The target is a bacterial periplasmic divalent cation tolerance protein. The site is an acidic surface where strands, loops and parts of helices meet, with aromatic side chains among the glutamates. The binder is an antibody Fv, numbered sequentially along each chain. Nothing here has been measured: the structures and the effects on binding all come from computation.

Target sequence: MPAEQYMVYCTCPDETVAREVAGNLVERRLAACVNIVPGLTSVFFWEGEAQAEPEVLLLIKTSASAYPALEQAILELHPYELPEIVGVPLEKGLPGFLHWIHMETRGEAQDDDTEEDASDPHTR

Starting Fv: VH: QVQLVQSGAEVKKPGASVKVSCKASGYGVTNAIINWVRQAPGQGLEWMGEIRFINGKTYYDEKFQGRVTMTRDTSISTAYMELSRLRSDDTAVYYCARIGLPFEGSFAYWGQGTTVTVSS VL: DIQMTQSPSFLSASVGDRVTITCRASQSINNYLAWYQQKPEKAPKRLIYKASRLGSGVPSRFSGSGSGTEFTLTISSLQPEDFATYYCQQYYNLPRTFGQGTKLEIK

The two are predicted to dock like this:
């Protein structure tokens, strides 16, 4: 069965960008939750030399249906040409938590959403 | 190799508009972020704004908001900067610049510049 | 907006001299600071990025240092081709801003 929930990894140059991206994704209902993890070092080749750059890691909980809009939202805010945006399907998880991710990532709140469909935030 | 090639010099009258092109080539051009920077004669560098190729998203410096429009045509890998309601103090060399890849935001690559002269 | 202030605005020096140019930001920009060299009627060329990283093909006599609000470009032994105008630029946030420039001329 195709995965309905994803963990998306995104790297940012610093905590300021990380907080801006994370806040935007949650406010727009494109992510249920974003962990901001400092202390990342990225090692890669560029122009024939190994580079080592401090960065910040975002762990983004989202749904397959929200992912296209999530990617575009990151591109609006992210300062890099090619930001790291990589999704891993959540094959297993606590069912209530996976359901909460689904319910929280239906996009920006709509006026006709019923209160009975409100997600349970206890898993944060 | 990344390369930026700009359109030729322009002479305009006050009140007109100018549209400068910047053709990008090289690695990763579909993800490019193109910045526009101008330089009046004998003056320093002045950032005008940026455009992201993949989605057309723009950010403009407040000084130019309302007069500048940045666009791109992905089919020919070309960015455009249009400045309207030109004044004599818009006389400058206009550069496009591209940020470095993959985790770098400084202007690694520059076009050759386009001279725009605004005179009555 | 983050203001970038260079000093000096004008510098006269001889081939072989060691020169320094400073750049001050009005607020912390971490290390998101670049230095560009511009010769007359030419596009700028990036020398330094991330405050201290040498651009591709840039001679090792160029070095950059600093973080936060204070930054320095150093040329350890001036060569004839180094007489140019130098600009610092922050890329910490939008809008991007440049220093006013430092013109380095032969004494």
């Amino acid at each position: 069965m195709p995965a309905e929930q994803y963990m998306v990894y995104c790297t940012c140059p610093d905590e300021t960008v990380a907080r801006e991206v994370a806040g935007n994704l949650v406010e727009r209902r494109l992510a249920a939750c974003v962990n901001i993890v400092p202390g990342l070092t990225s090692v890669f080749f560029w122009e024939g030399e190994a580079q080592a750059e401090p960065e910040v890691l975002l762990l983004i909980k989202t749904s397959a249906s929200a992912y296209p809009a999530l990617e575009q939202a990151i591109l609006e805010l992210h300062p890099y040409e090619l930001p790291e945006i990589v999704g891993v399907p959540l094959e297993k998880g606590l069912p209530g938590f996976l359901h909460w991710i689904h319910m929280e990532t239906r996009g920006e709140a709509q006026d006709d959403d019923t209160e009975e469909d409100a997600s349970d935030p206890h898993t944060r | 190799q990344v390369q930026l090639v700009q359109s030729g010099a322009e002479v305009k009258k006050p009140g007109a508009s100018v549209k400068v092109s910047c053709k990008a080539s090289g690695y990763g051009v579909t993800n490019a972020i193109i910045n526009w920077v101008r330089q009046a004669p004998g003056q320093g560098l002045e950032w005008m704004g940026e455009i992201r190729f993949i989605n057309g998203k723009t950010y403009y410096d407040e000084k130019f908001q309302g007069r500048v429009t940045m666009t791109r045509d992905t089919s020919i890998s070309t960015a455009y900067m249009e400045l309207s309601r030109l004044r004599s103090d818009d006389t400058a060399v206009y550069y496009c610049a591209r940020i470095g890849l993959p985790f770098e935001g400084s202007f690694a690559y520059w076009g050759q510049g386009t001279t725009v002269t605004v005179s009555s | 907006d983050i203001q970038m202030t260079q000093s000096p605005s004008f510098l006269s020096a001889s081939v072989g001299d060691r020169v320094t140019i400073t750049c001050r930001a009005s607020q912390s920009i971490n290390n998101y600071l670049a230095w560009y060299q511009q010769k007359p009627e030419k596009a700028p060329k990036r020398l330094i990025y991330k405050a201290s990283r040498l651009g591709s093909g840039v001679p090792s006599r160029f070095s950059g240092s600093g973080s936060g609000t204070e930054f320095t470009l150093t040329i350890s032994s001036l060569q004839p081709e180094d007489f140019a105008t130098y600009y610092c630029q922050q890329y910490y946030n939008l809008p991007r801003t440049f220093g006013q420039g430092t013109k380095l001329e032969i004494k």

In the starting model, our first reference, heavy-chain CDR-H3 lies against target Phe44, Trp46 and Tyr80. Target Glu81 takes a salt bridge from heavy-chain Arg98 and a hydrogen bond from the backbone of heavy-chain Ile33, while heavy-chain Arg52 bonds to the nearby target backbone. Light-chain Lys50 and Arg53 pair with target Glu53.

## Step 1: Heavy-chain 103, light-chain 92

Heavy-chain Phe103His + light-chain Tyr92Phe leaves the prediction essentially unchanged. The histidine still rests on target Phe44 but gives up the phenylalanine's contact with target Tyr80. Without its hydroxyl, light-chain residue 92 in CDR-L3 loses the hydrogen bond to target Thr16, and heavy-chain Lys57 also comes away from target Glu76. These contacts appear dispensable in this setting, and the reference stays.

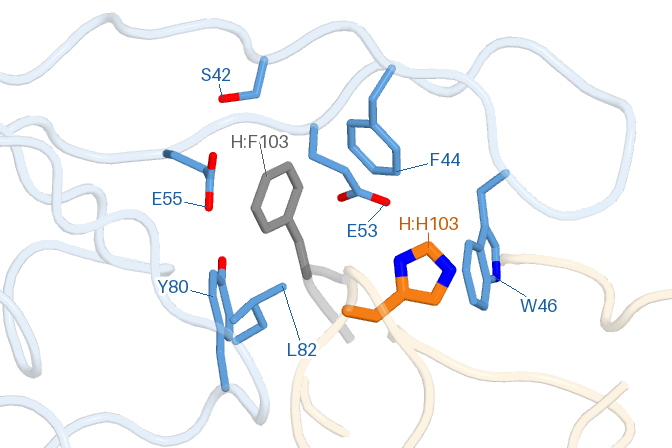
Heavy-chain Phe103His, with the old side chain in gray, the new one in orange, and target residues including Phe44 and Tyr80 in blue. Here and below, any dashes link polar atoms that lie close in one sampled model; the description keeps to bonds found in a majority of the models.

## Step 2: Heavy-chain 103, light-chain 49 and 96

Heavy-chain Phe103Asn + light-chain Tyr49Leu + light-chain Arg96Ile underperforms in silico and is dropped. The variant cannot be placed reliably on the target, so we have only the old contacts to reason from. Light-chain Tyr49, in the framework, just grazes target Gln51, and light-chain Arg96 has no lasting target partner. Putting a small polar amide where a ring meets target Phe44 and Tyr80 is a plausible cost, though the light-chain substitutions could also disturb the Fv itself.

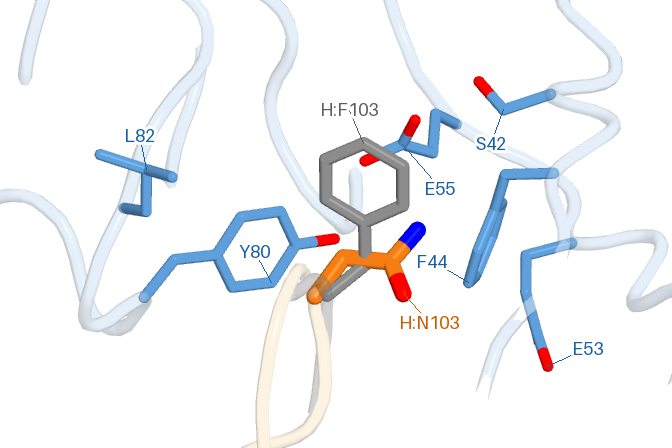
Heavy-chain Phe103Asn, laid onto the earlier design's pose, near target Phe44, Glu55 and Tyr80.

## Step 3: Heavy-chain 103

For heavy-chain Phe103Arg, the predicted effect is positive. Arginine keeps the packing against target Phe44 and Tyr80, and adds salt bridges to target Glu55 and Glu84 and a hydrogen bond to target Thr11. It seems to satisfy both sides of this pocket's character, with its methylenes lying along the rings and its guanidinium meeting the carboxylates. As the only substitution it earns the credit, and it enters the reference.

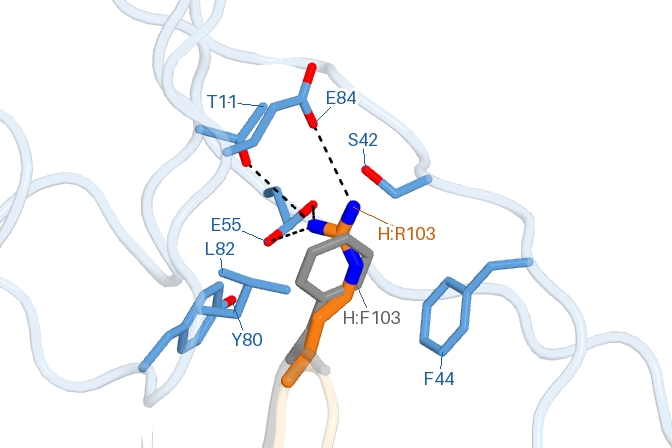
Heavy-chain Phe103Arg among target Thr11, Phe44, Glu55, Tyr80 and Glu84.

## Step 4: Heavy-chain 100 and 101

Heavy-chain Gly100Glu + Leu101Gly has a strongly negative predicted effect, and no dependable model of the complex emerges. In the reference, which stands, the glycine brushes target Glu81 and the leucine covers target Trp46 and Glu81. The variant would bring an acid close to another acid while removing a hydrophobic side chain. Repulsion, lost packing or a change in the shape of CDR-H3 could each contribute.

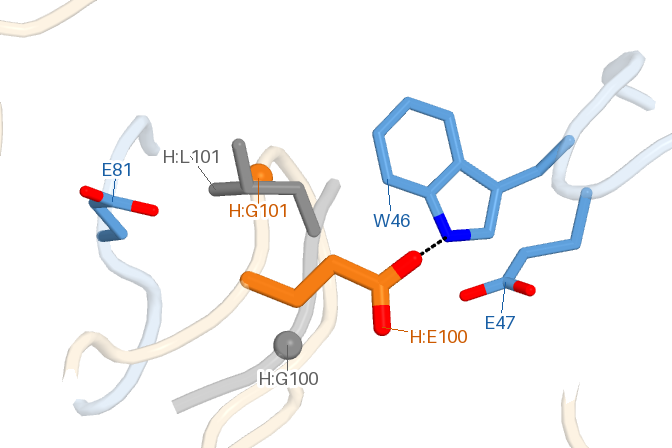
Heavy-chain Gly100Glu + Leu101Gly beside target Trp46, Glu47 and Glu81.

## Step 5: Heavy-chain 57 and 101

Heavy-chain Lys57Val + Leu101Pro outperforms the reference in silico, and both substitutions are carried forward. The valine in CDR-H2 leans on target Glu76 as the lysine does. The proline keeps target Trp46 but lets go of target Glu81. Nearby, heavy-chain Pro102 leaves target Phe44 and heavy-chain Arg103 loses its bond to target Thr11. The contacts do not explain the gain; proline may stiffen CDR-H3 in a useful shape.

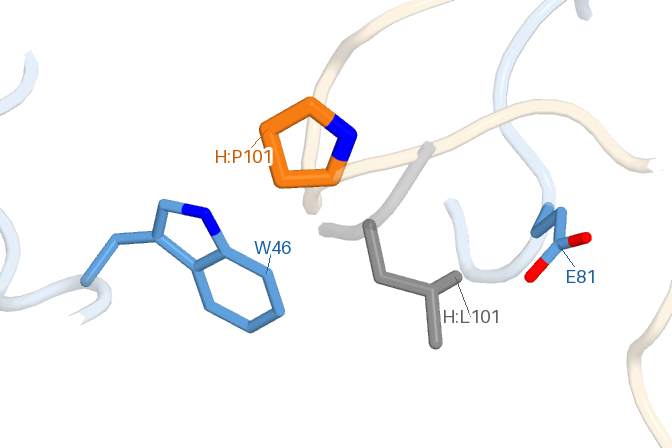
Heavy-chain Leu101Pro with target Trp46 and Glu81.

## Step 6: Heavy-chain 101, light-chain 92

With heavy-chain Pro101Leu + light-chain Tyr92Asn, the predicted effect is negative. The restored leucine touches target Glu81 and bonds through its backbone to target Trp46. The asparagine, however, loses the tyrosine's hydrogen bonds to target Thr16 and Arg124, and heavy-chain Tyr59 releases the backbone of target Glu76. This fits a preference for proline, but the light-chain loss could equally account for it. Neither substitution is kept.

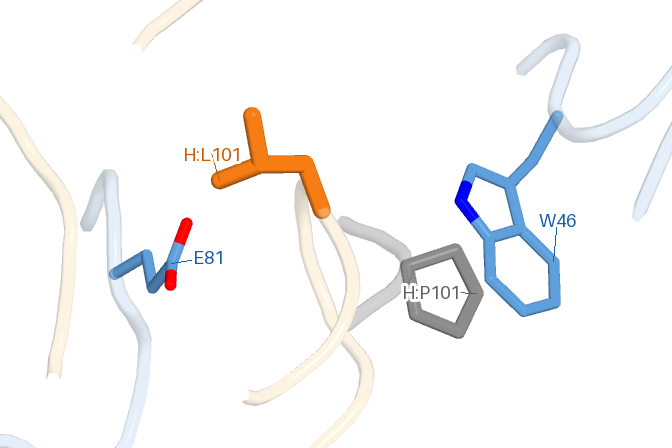
Heavy-chain Pro101Leu next to target Trp46 and Glu81.

## Step 7: Heavy-chain 103, light-chain 92

Heavy-chain Arg103Met + light-chain Tyr92Leu underperforms by a wide margin in silico, leaving the reference in place. Its position on the target is too uncertain to read contacts from. Methionine is long and flexible like arginine but cannot form the salt bridges to target Glu55 and Glu84, and leucine has no hydroxyl for target Thr16. Given step 3, I suspect the missing charge, although the substitutions are not separated here.

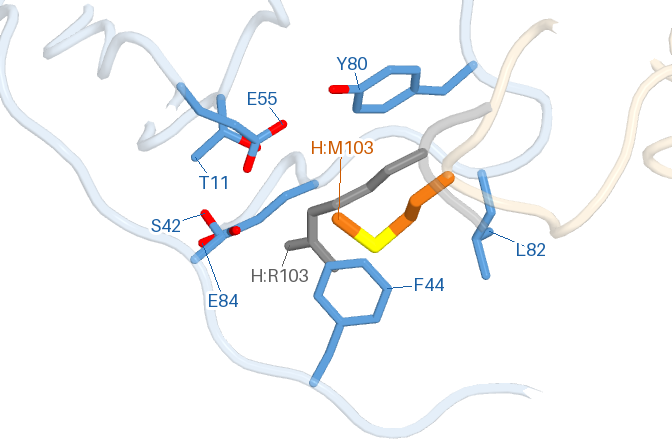
Heavy-chain Arg103Met with target Phe44, Glu55, Tyr80 and Glu84.

## Step 8: Heavy-chain 31, light-chain 93

The predicted effect of heavy-chain Asn31Phe + light-chain Asn93Arg is neutral. In CDR-H1, the new ring lies against target Glu81 and Leu82, which the asparagine scarcely reaches. In CDR-L3, the arginine exchanges a glancing contact with target Arg124 for packing on target Thr16. More contact evidently need not improve the prediction, and the reference is unchanged.

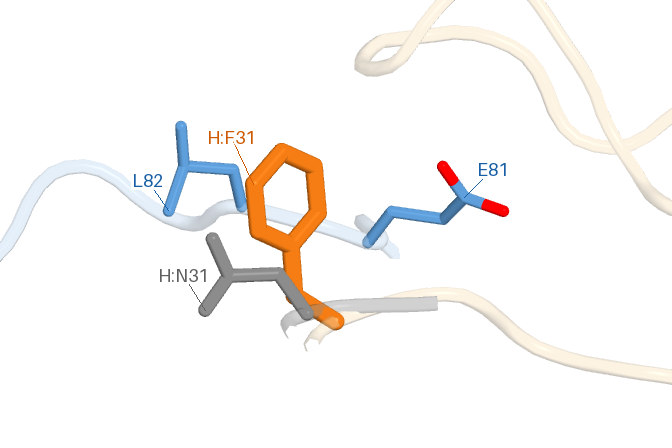
Heavy-chain Asn31Phe beside target Glu81 and Leu82.

## Step 9: Heavy-chain 31, 52 and 102

Heavy-chain Asn31Tyr + Arg52Lys + Pro102Ile outperforms in silico and becomes the reference. The tyrosine settles on target Glu81 and Leu82. The lysine keeps the arginine's hydrogen bonds to the backbone of target Leu75 and His78, and trades those to target Tyr80 and Glu81 for target Glu76. An ammonium group suits such carbonyls, exposed at the end of a helix. The isoleucine spans target Phe44 and Trp46, where the proline reaches only the tryptophan.

Elsewhere, heavy-chain Pro101 gains a backbone bond with target Leu82, heavy-chain Arg103 packs against target Glu55, and light-chain Arg53 bonds to the backbone of target Ala52. Heavy-chain Tyr59 loses its bond to target Glu76. With so much shifting, no single substitution can claim the gain.

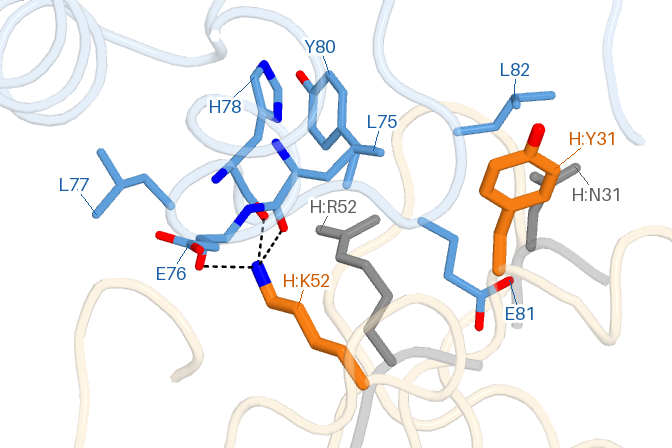
Heavy-chain Arg52Lys + Asn31Tyr along target Leu75, Glu76, His78, Glu81 and Leu82.

## Step 10: Heavy-chain 31 and 102

Heavy-chain Tyr31Phe + Ile102Phe gives a negative predicted effect and is set aside. Heavy-chain residue 31 keeps its packing partners without the hydroxyl. The ring at heavy-chain 102 stays on target Trp46 but exchanges target Phe44 for target Leu82, which suggests that it fits the aromatic patch less well than a branched aliphatic chain. A new salt bridge from light-chain Arg46 to target Glu47 is not enough to compensate.

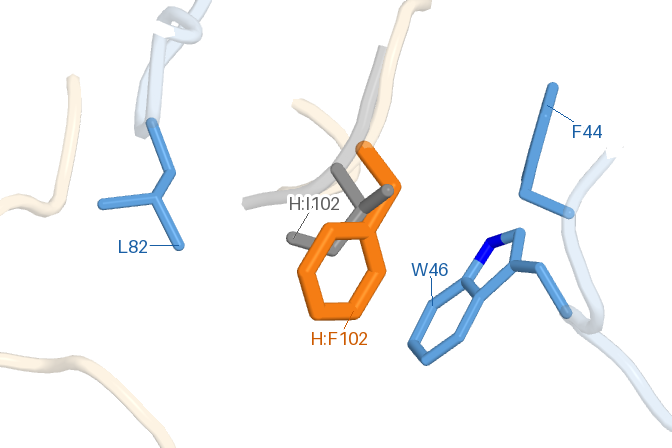
Heavy-chain Ile102Phe with target Phe44, Trp46 and Leu82.

## Step 11: Heavy-chain 105

In silico, heavy-chain Gly105Ile outperforms the reference and replaces it. The glycine makes no persistent contact with the target, whereas the isoleucine lies against target Pro79 and Tyr80. Covering those rings with a hydrophobic side chain is the likely source of the gain. It comes despite the loss of the recently acquired bonds from heavy-chain Pro101 to target Leu82 and from light-chain Arg53 to target Ala52.

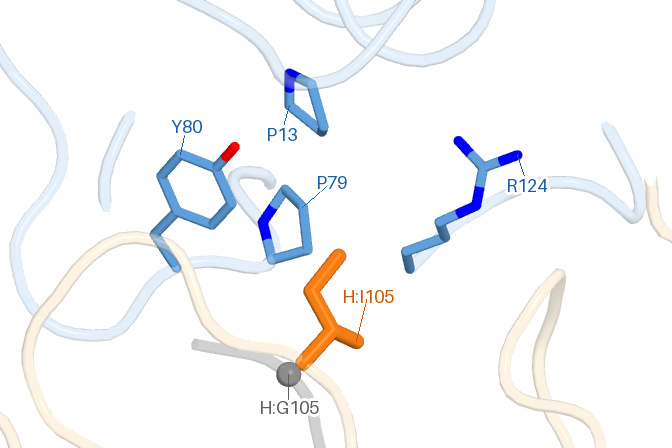
Heavy-chain Gly105Ile near target Pro13, Pro79 and Tyr80.

## Step 12: Heavy-chain 33, light-chain 92

Heavy-chain Ile33Leu + light-chain Tyr92Asn underperforms in silico, so the reference holds. The leucine preserves the backbone hydrogen bond to target Glu81 but no longer packs against it, and the asparagine loses a faint contact with target Thr16. Heavy-chain Lys52 releases target His78 and heavy-chain Ile54 leaves target Leu75, although heavy-chain Pro101 regains its bond with target Leu82. Isoleucine's β-branch may help seat this side of the interface, but the light-chain substitution could share the blame.

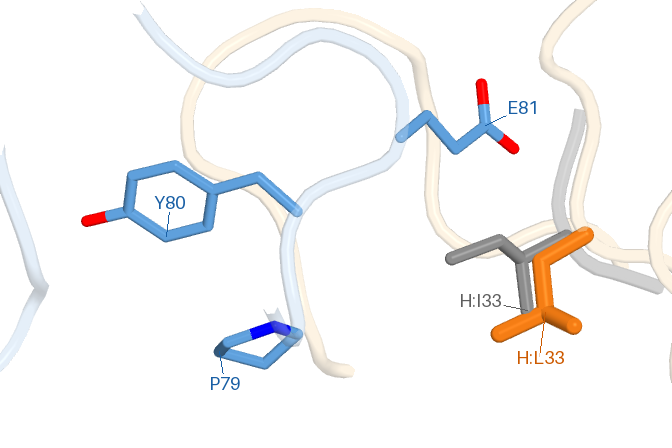
Heavy-chain Ile33Leu beside target Pro79, Tyr80 and Glu81.

## Step 13: Heavy-chain 102 and 103

For heavy-chain Ile102Pro + Arg103Phe, a return to the starting residues, the predicted effect is negative. Packing at both positions survives, with the proline on target Phe44 and Trp46 and the phenylalanine on target Phe44, Glu55 and Tyr80. What disappears there is the salt bridging to target Glu55 and Glu84, which again points to charge.

At the margins, light-chain Tyr32 and Tyr92 pick up target Pro13 and Thr16, respectively. Heavy-chain Ile54 leaves target Leu75, and target Glu47 loses both its bond from heavy-chain Tyr109 and its like-charged neighbor, heavy-chain Glu104. The reference is retained.

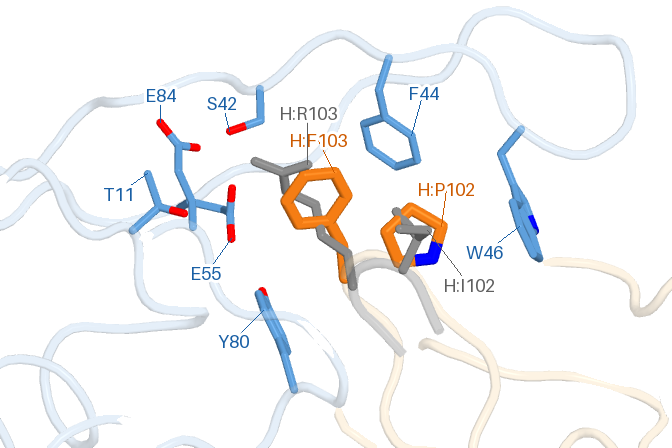
Heavy-chain Ile102Pro + Arg103Phe among target Phe44, Trp46, Glu55, Tyr80 and Glu84.

## Step 14: Heavy-chain 28 and 99

Heavy-chain Gly28Leu + Ile99Leu has a positive predicted effect, and both join the reference. In CDR-H1, a glycine that only skims target Glu81 becomes a leucine resting on target Leu82. In CDR-H3, leucine packs against target Glu81 just as isoleucine does. The new hydrophobic contact is the more visible explanation, though a subtler improvement in fit at heavy-chain 99 cannot be excluded.

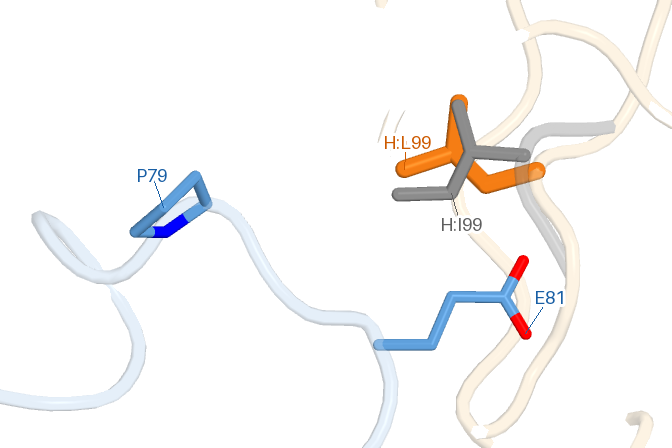
Heavy-chain Ile99Leu with target Pro79 and Glu81.

## Step 15: Heavy-chain 52 and 102

Heavy-chain Lys52Val + Ile102Trp underperforms severely in silico and is discarded. Valine's side chain has no donor, so the bonds to the backbone of target Leu75, Glu76 and His78 vanish. The bulky tryptophan touches target Trp46 but misses target Phe44, as phenylalanine does in step 10. Heavy-chain Tyr27 and Glu104 also lose target Trp46, and heavy-chain Tyr31 loses target Glu81, while heavy-chain Tyr59 recovers its bond to target Glu76. Either substitution, or both, could drive the decline.

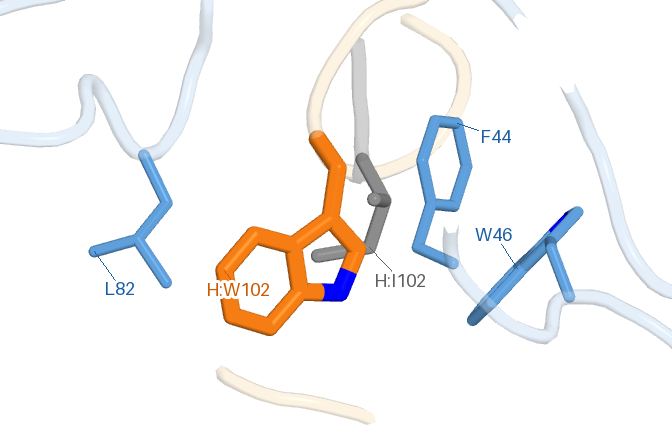
Heavy-chain Ile102Trp near target Phe44, Trp46 and Leu82.

## The final design

The best design overall is the reference from step 14, carrying heavy-chain Gly28Leu + Asn31Tyr + Arg52Lys + Lys57Val + Ile99Leu + Leu101Pro + Pro102Ile + Phe103Arg + Gly105Ile and the original light chain. It far outperforms the starting Fv in silico, and its interface is predicted with confidence.

Final Fv: VH: QVQLVQSGAEVKKPGASVKVSCKASGYLVTYAIINWVRQAPGQGLEWMGEIKFINGVTYYDEKFQGRVTMTRDTSISTAYMELSRLRSDDTAVYYCARLGPIREISFAYWGQGTTVTVSS VL: DIQMTQSPSFLSASVGDRVTITCRASQSINNYLAWYQQKPEKAPKRLIYKASRLGSGVPSRFSGSGSGTEFTLTISSLQPEDFATYYCQQYYNLPRTFGQGTKLEIK

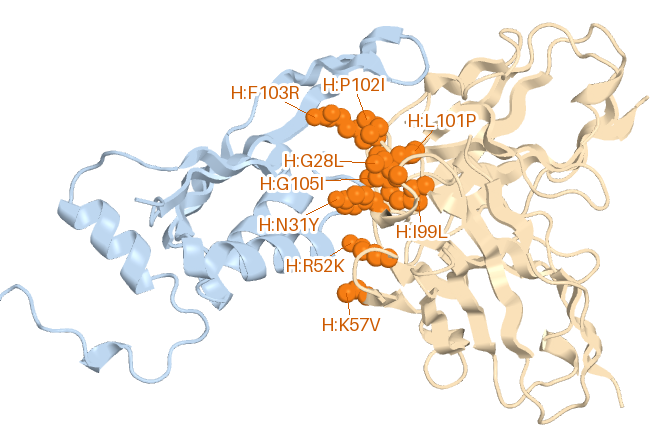
The whole final complex, with the target in pale blue, the binder in pale orange, and side chains that differ from the start as orange spheres.

## What the target wants

The predictions favor a binder that covers the site's rings while answering its acids. The clearest cases, each tested alone, are arginine at heavy-chain 103, reaching past target Phe44 and Tyr80 to target Glu55 and Glu84, and isoleucine at heavy-chain 105, over target Pro79 and Tyr80.

The other preferences come from combined substitutions and are less certain. They include proline at heavy-chain 101 on target Trp46, isoleucine at heavy-chain 102 across target Phe44 and Trp46, and a cationic donor at heavy-chain 52 for the target's helix end. Heavy-chain Leu28 and Tyr31 cover target Leu82, while heavy-chain Ile33, Arg98 and Leu99 surround target Glu81. Light-chain Lys50 and Arg53, never varied, supply positive charge for target Glu53.

The predictions disfavor variants that remove the charge at heavy-chain 103 or the donor at heavy-chain 52, put a large aromatic at heavy-chain 102, or combine an acid at heavy-chain 100 with glycine at 101. Every variant lacking an aromatic ring at light-chain 92 also underperforms, though always alongside another substitution, so keeping that ring is the cautious choice.